A binder for this site on the phosphohistidine phosphatase SixA from Bacteroidota has to satisfy the backbone of an exposed β-strand, cover the hydrophobic side chains between that strand and a neighbouring helix, and accommodate a rim rich in lysines. A 70-residue minibinder was varied against this surface, each design being made from and compared with the best so far, the incumbent. All structures and binding effects described here were predicted by computation rather than measured.

Target sequence: MKTLYIVRHAKSSWDYPELSDHERPLLEKGKKRTKLVAGYLQENNIRIDRIISSHAVRAFETTKIIAAEINYPEDEIRISEDIYYGDADSLFYHLFKLPEKIQSVMLVGHNPTFTYFANSFLKKEIEWLPTSGIVCIEFKTDKWEKLHNAKKTVKFVITPKMMHNN

Starting binder sequence: SREERIRRWLEREAEKEFRDAPGTYEILKIEYIDAEDLMYRVTVQFRDANEPDEDPEIWFLFLEVDESKL

Predicted starting complex, target first:
């Protein structure tokens, strides 16, 4: 059994035009929402064997908040620029290279790629994976390189939304 | 009442999320999870019409309510 957590980074700021895109910081609202979402993971005793984050500040900061809530060591978080720049094939490539002993992995990254990637597994498609959203997929296989042929089950979906932000 | 208007809004947001989905949904639970931002967690079970014998998907809608818009 292999488990995949697909996470879009938290809500980030556009108030710093002098910063490059990958340097944009999180909003305080985004941090709080991420703590609430990660609290659900902690409440359900969810353990994650590997976390791989985009190098973008907003993704890595989101990842640090989640890691803290679920007691994942910050210094074990893996950073990948391919998650920032790549497409869905790049994401599959990260999964296929995982050691067999890794049973669960979290990827933290960006739209539109993460919406497309999540929709490849969902029966009910989402229009747009929201910030701090999580999709959890379970695959009936013992090997990461066999994901394409494995029976897959959507275990849960978390979609944070605001009344005044569609 | 205020609580009833909030509940109706939460139920409507769940309906919007699932009304065009190929299956059925059921709201399992509505939880008040944060007083500062008036945040609720709505737990929804979704069953795909094409795979009725499979385990359902569980959706958690974390919804922040703005009272000025109720």
């Amino acid at each position: 059994m292999k488990t995949l957590y697909i996470v879009r980074h938290a809500k980030s700021s556009w108030d710093y035009p002098e910063l490059s895109d990958h340097e944009r910081p999180l909003l305080e609202k985004g941090k709080k929402r991420t703590k609430l979402v990660a609290g659900y993971l902690q409440e359900n005793n969810i353990r994650i064997d590997r976390i791989i984050s985009s190098h973008a500040v907003r993704a890595f900061e989101t990842t640090k908040i989640i890691a803290a809530e679920i007691n994942y060591p910050e210094d074990e978080i893996r950073i990948s620029e391919d998650i920032y720049y790549g497409d869905a094939d790049s994401l599959f490539y990260h999964l296929f290279k995982l050691p067999e002993k890794i049973q669960s992995v979290m990827l933290v990254g960006h739209n539109p790629t993460f919406t497309y990637f999540a929709n490849s597994f969902l029966k009910k498609e989402i229009e747009w994976l929201p910030t701090s959203g999580i999709v959890c997929i379970e695959f009936k296989t013992d090997k990461w390189e066999k994901l394409h042929n494995a029976k897959k089950t959507v275990k849960f979906v978390i979609t944070p939304k605001m009344m005044h932000n569609n | 009442s205020r609580e009833e208007r909030i509940r109706r809004w939460l139920e409507r947001e769940a309906e919007k999320e699932f009304r065009d989905a190929p299956g059925t949904y059921e709201i399992l639970k509505i939880e008040y999870i944060d007083a500062e931002d008036l945040m609720y967690r709505v737990t929804v079970q979704f069953r795909d019409a094409n795979e009725p014998d499979e385990d359902p998907e569980i959706w958690f809608l974390f919804l922040e309510v703005d009272e000025s818009k109720l």

In the starting model, the binder's third strand paired with the target backbone through I58, F60, F62 and E64. Its first helix reached target K124, K161 and M163, and its acidic loops met target K32, K123 and K151.

## Design 1: E17R/A21E

The predicted effect of E17R/A21E on binding was strongly negative. Binder E17, in the first helix, had formed salt bridges with target K124 and K161, while A21, in the following loop, rested against K124. The variant could not be placed reliably on the target, so its contacts were unknown. An arginine between two lysines would plausibly be repelled, but the substitutions were not separated, and both were discarded.

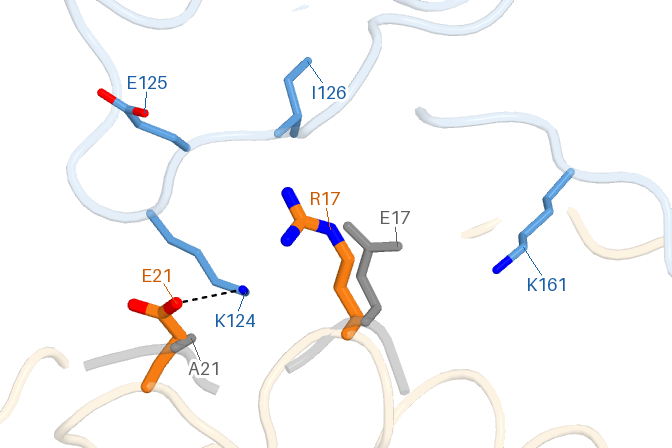
E17R/A21E near target K124, E125, I126 and K161, with old side chains in gray, new ones in orange and target residues in blue. The close-ups each come from a single predicted structure, whose polar contacts are dashed; the text goes by what most predictions agree on, which may be fewer bonds.

## Design 2: E64D

In the E64D variant, predicted recognition of the target was essentially unchanged. The shorter acid in the third strand kept the salt bridge to target R33 and the contact with M162, but lost backbone hydrogen bonds to K161 and M163. This end of the strand pairing therefore appeared tolerant. The incumbent remained.

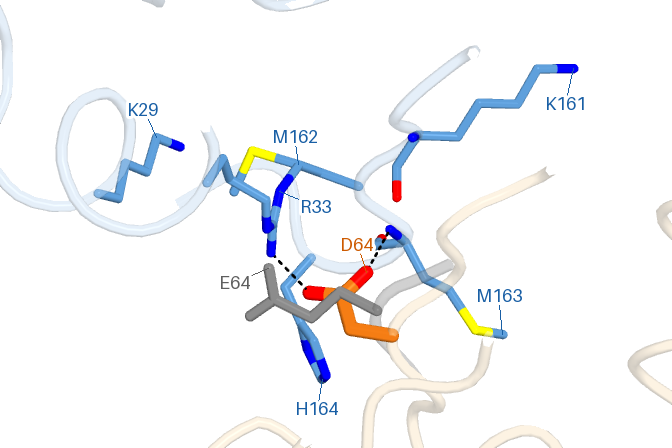
E64D with target K29, R33 and K161 through H164.

## Design 3: P56F

Relative to the incumbent, P56F made the modelled interaction neither stronger nor weaker. Proline and phenylalanine alike only grazed target V154 from this loop, suggesting that the aromatic ring found little to bury against. P56 was retained.

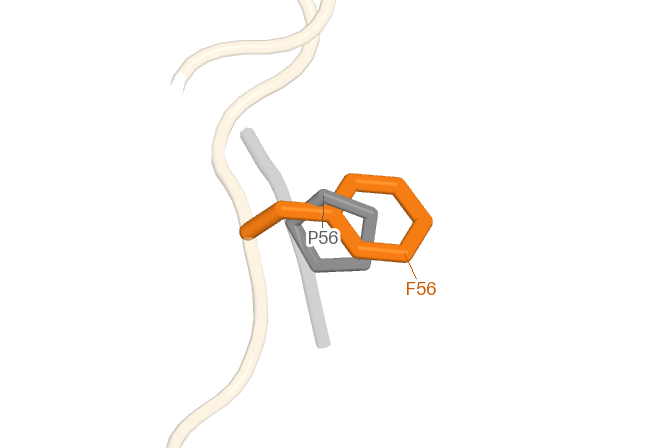
P56F, with no target residue near enough to be drawn.

## Design 4: M39V

M39V was predicted to enhance binding. Both side chains lay against target L36 from the binder's second strand, so the contacts did not explain the gain. One possibility is that β-branched valine, which favors strands, held the contact more rigidly. This design became the incumbent.

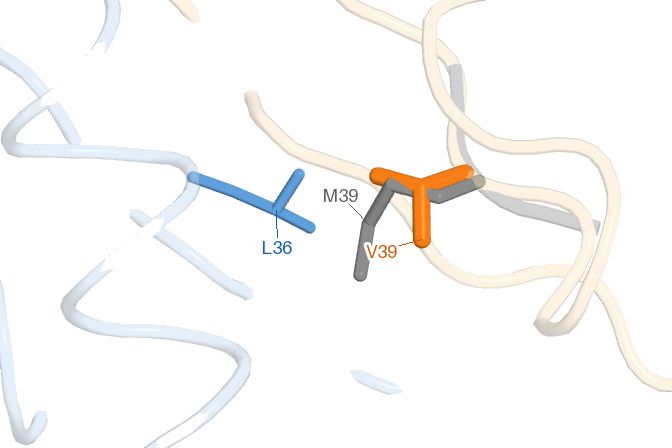
M39V beside target L36.

## Design 5: F60M

F60M strengthened computed binding. Methionine, in the middle of the pairing strand, preserved the packing against target Y40, F156 and I158 and the backbone hydrogen bonds to V157 and T159. Binder I58 also gained contact with target F156. A flexible hydrophobic chain may have fitted between the target's helix and strand more easily than a rigid ring. F60M was carried forward.

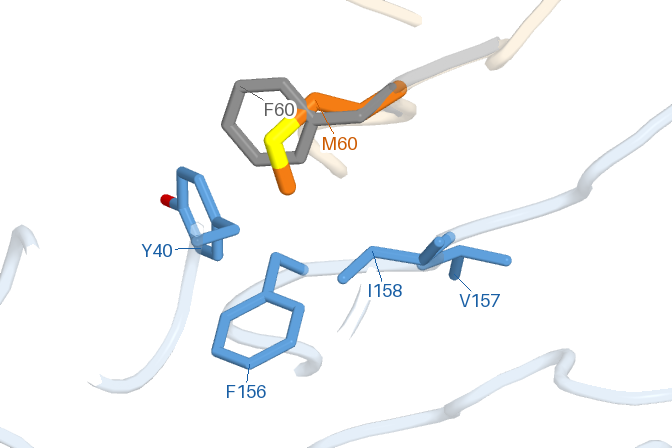
F60M with target Y40, F156, V157 and I158.

## Design 6: E54Q/L61W

The prediction for E54Q/L61W was favorable. Binder loop position 54 exchanged a salt bridge with target K151 for packing against T153. In the third strand, L61 had scarcely reached target T159, whereas W61 lay against K161, which binder W9 and E13 now also touched. An indole offers a broad face to a lysine's aliphatic stem, although neither substitution could be credited alone. Both entered the incumbent.

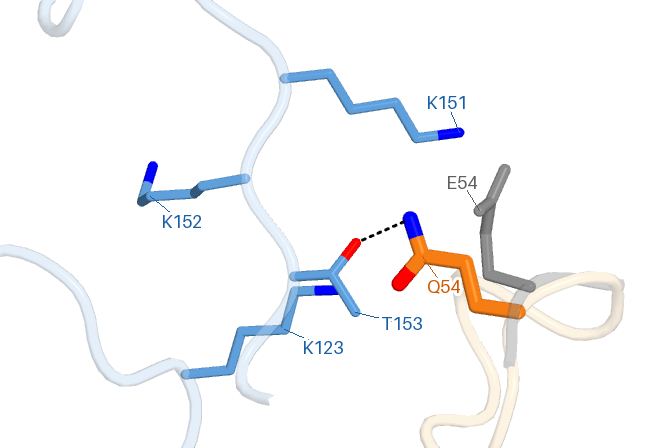
E54Q with target K123, K151, K152 and T153, the old binder superimposed on the new pose.

## Design 7: E17G/F62I

E17G/F62I had a large negative effect on predicted binding. Glycine kept the backbone hydrogen bond to target K124 but gave up the salt bridge and packing there, and binder A21 also lost that lysine. In the third strand, I62 retained the strand pairing and the contacts with target L36, V37 and I158, and added P160. The lost charge, glycine's low helix propensity or the missing aromatic ring could each have contributed. Neither substitution was kept.

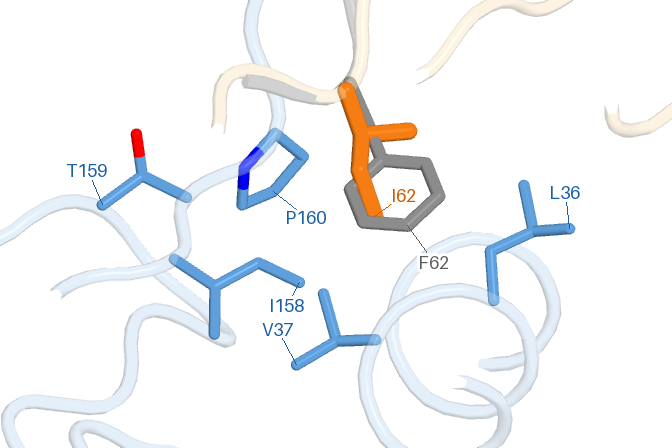
F62I among target L36, V37, I158, T159 and P160.

## Design 8: M60H

In the M60H variant, modelled recognition was far poorer. Histidine maintained the strand pairing and the contacts with target Y40 and I158, and even added a hydrogen bond to Y40. Elsewhere, binder W9 and E13 no longer packed against target K161. Since phenylalanine and methionine were both accommodated, the cost of burying a polar imidazole may have outweighed the new bond. M60 stayed.

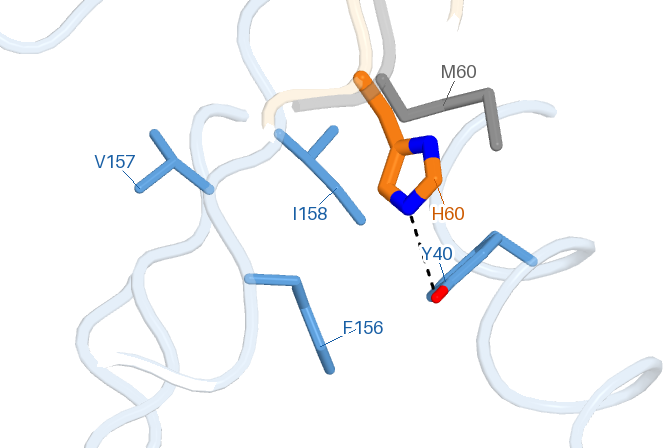
M60H with target Y40, F156, V157 and I158.

## Design 9: K16R

Compared with the incumbent, K16R made the predicted interaction stronger. K16, in the first helix, had only brushed target N166. Arginine instead lay near the like-charged target K161, which did not account for an improvement. Binder E13 gained a hydrogen bond to target H164, while binder E51 lost its salt bridge to target K123, so the benefit may have been indirect. K16R was adopted.

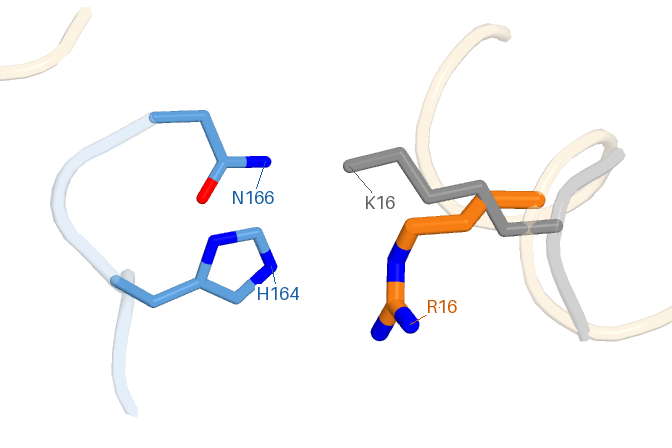
K16R near target H164 and N166.

## Design 10: D48N/V65F

D48N/V65F was predicted to reduce binding sharply. In the second strand, N48 still touched target K123 but could no longer form the salt bridge. In the C-terminal tail, F65 contacted target M163 as valine had. The hydrogen bond from binder E13 to target H164 disappeared, and binder E51 switched from target K151 to K123. Either neutralizing the acid or crowding the tail could have been responsible, and the incumbent stood.

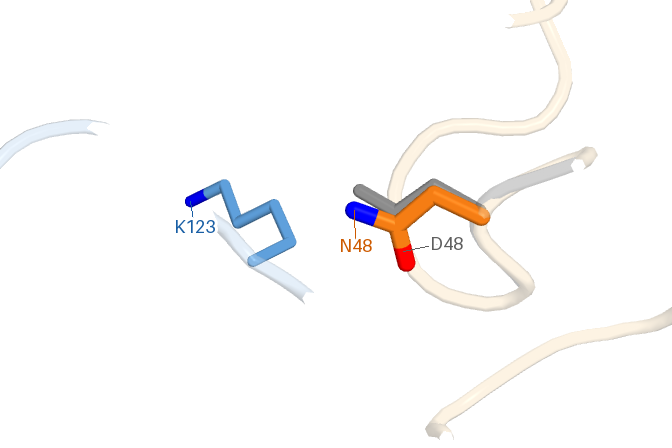
D48N beside target K123.

## Design 11: L70W

L70W weakened computed binding. The terminal tryptophan kept contact with target M163 and added a backbone hydrogen bond to N165. However, binder E13 lost its bond to target H164, and binder F18 and D48 lost packing against target K124 and K123, respectively. Extra bulk may have shifted the binder at the expense of distant contacts. L70 was retained.

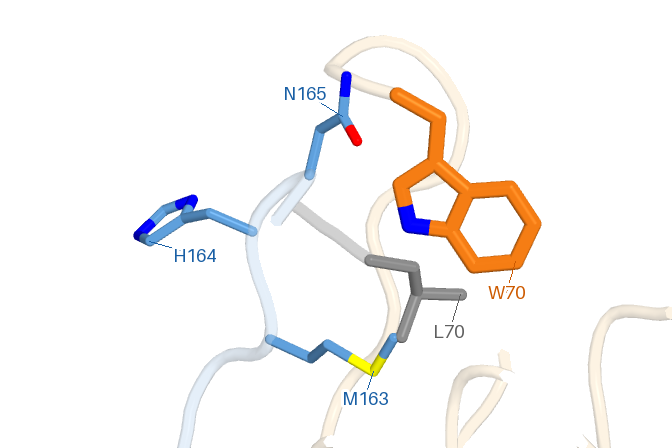
L70W with target M163, H164 and N165, the old binder superimposed on the new pose.

## Design 12: E13S

E13S was inconsequential in the prediction. From the first helix, glutamate had packed against target K161, formed a salt bridge with it and hydrogen-bonded to H164. Serine made only a hydrogen bond to K161, but binder R16 no longer sat near that lysine, which may have offset the losses. The H164 bond thus seemed dispensable, and a doubtful explanation for earlier outcomes. The incumbent was unchanged.

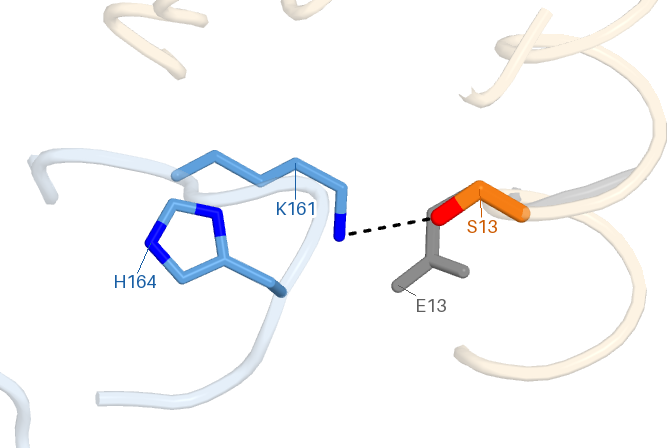
E13S with target K161 and H164.

## Design 13: A21Q

The computed effect of A21Q on binding was negative. Glutamine still rested against target K124, but binder D48 lost both its packing and its salt bridge with target K123, and binder E51 lost its bridge to target K151. A longer side chain in this loop may have disturbed the nearby charge pairs, a reading also compatible with E17R/A21E. Alanine was kept.

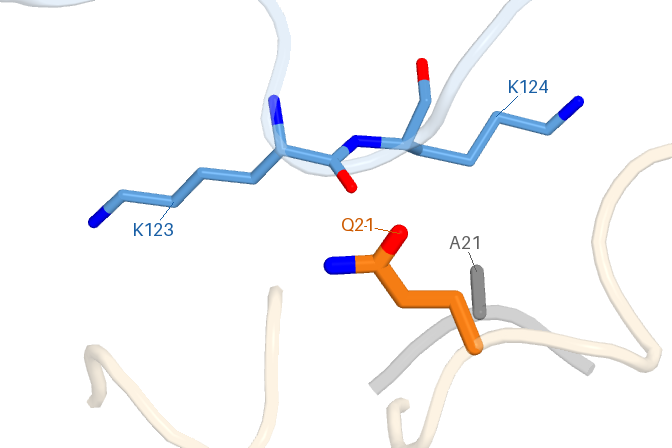
A21Q beside target K123 and K124.

## Design 14: W9F

With W9F, predicted recognition of the target was poorer. Tryptophan in the first helix had spanned target K161, M163 and H164, whereas phenylalanine reached only M163. The smaller ring apparently covered too little of the target's C-terminal segment, and W9 remained.

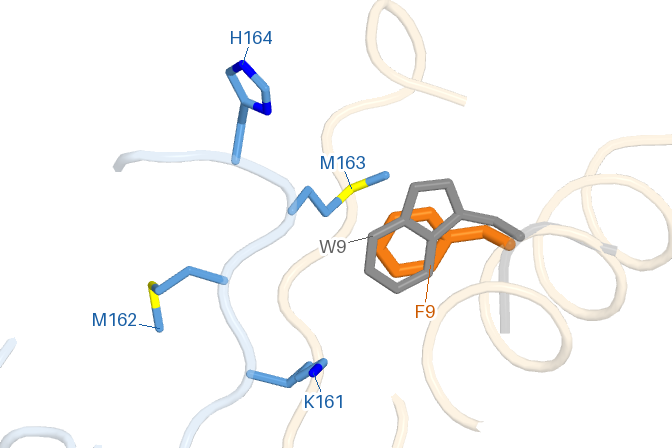
W9F with target K161, M162, M163 and H164.

## Design 15: M60H

Relative to the incumbent, which now carried R16, M60H made the modelled interaction weaker, though less severely than before. Histidine again hydrogen-bonded to target Y40 while preserving the packing and strand pairing. The repeated loss supported a preference for a nonpolar side chain here, and methionine was retained.

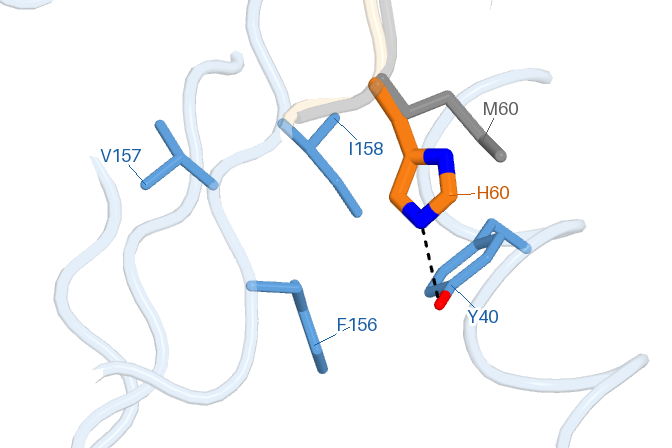
M60H alongside target Y40, F156, V157 and I158.

## Design 16: I33K

I33K was predicted to reduce binding. In the first strand, isoleucine had made marginal contact with target L36, and lysine only skimmed target E43 without forming a salt bridge. These contacts did not explain the loss, although isoleucine may have supported the binder's own sheet. The substitution was not kept.

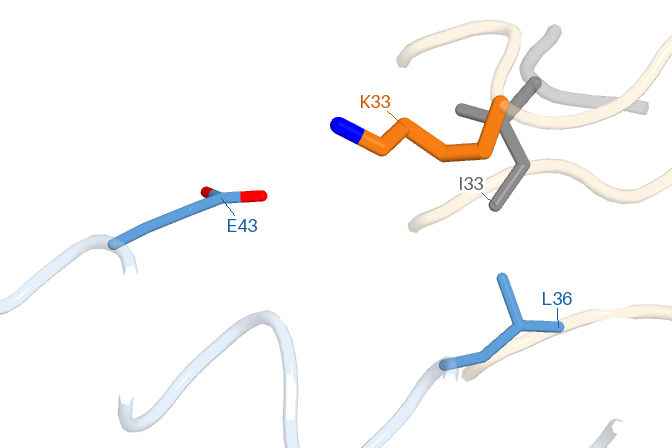
I33K near target L36 and E43.

## The final design and what the target favors

Design 9 was the best overall. It carried K16R/M39V/E54Q/F60M/L61W and was predicted to bind far better than the starting binder, with a confidently modelled interface.

Final binder sequence: SREERIRRWLEREAEREFRDAPGTYEILKIEYIDAEDLVYRVTVQFRDANEPDQDPEIWMWFLEVDESKL

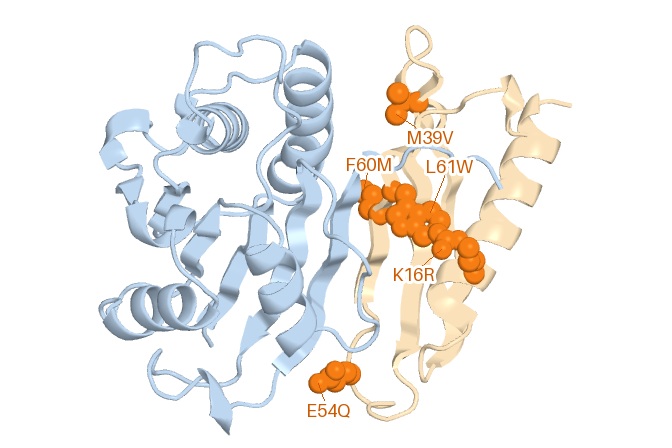
The final complex, with the target in pale blue, the binder in pale orange and side chains that differ from the start as orange spheres.

The predictions favored a binder strand that paired with target K155 through K161 using positions 58, 60, 62 and 64. Along it, flexible, nonpolar M60 suited target Y40 and I158, while F62 covered target L36 and V37. On the opposite face, W59 and W61 lay against target K124 and K161, with W61 favored in combination with loop residue Q54. Around this core, the models preferred a large aromatic at binder position 9, arginine at 16, small alanine at 21, and β-branched residues at 33 and 39. Acids at 17 and 48 complemented target K124 and K123, although their removal was tested only alongside other substitutions.

Binder positions 13, 56 and 64 tolerated the replacements tried. The predictions argued against histidine at 60, a smaller ring at 9, lysine at 33 and added bulk at 21 or 70, and an extra hydrogen bond was not by itself a sign of better predicted binding.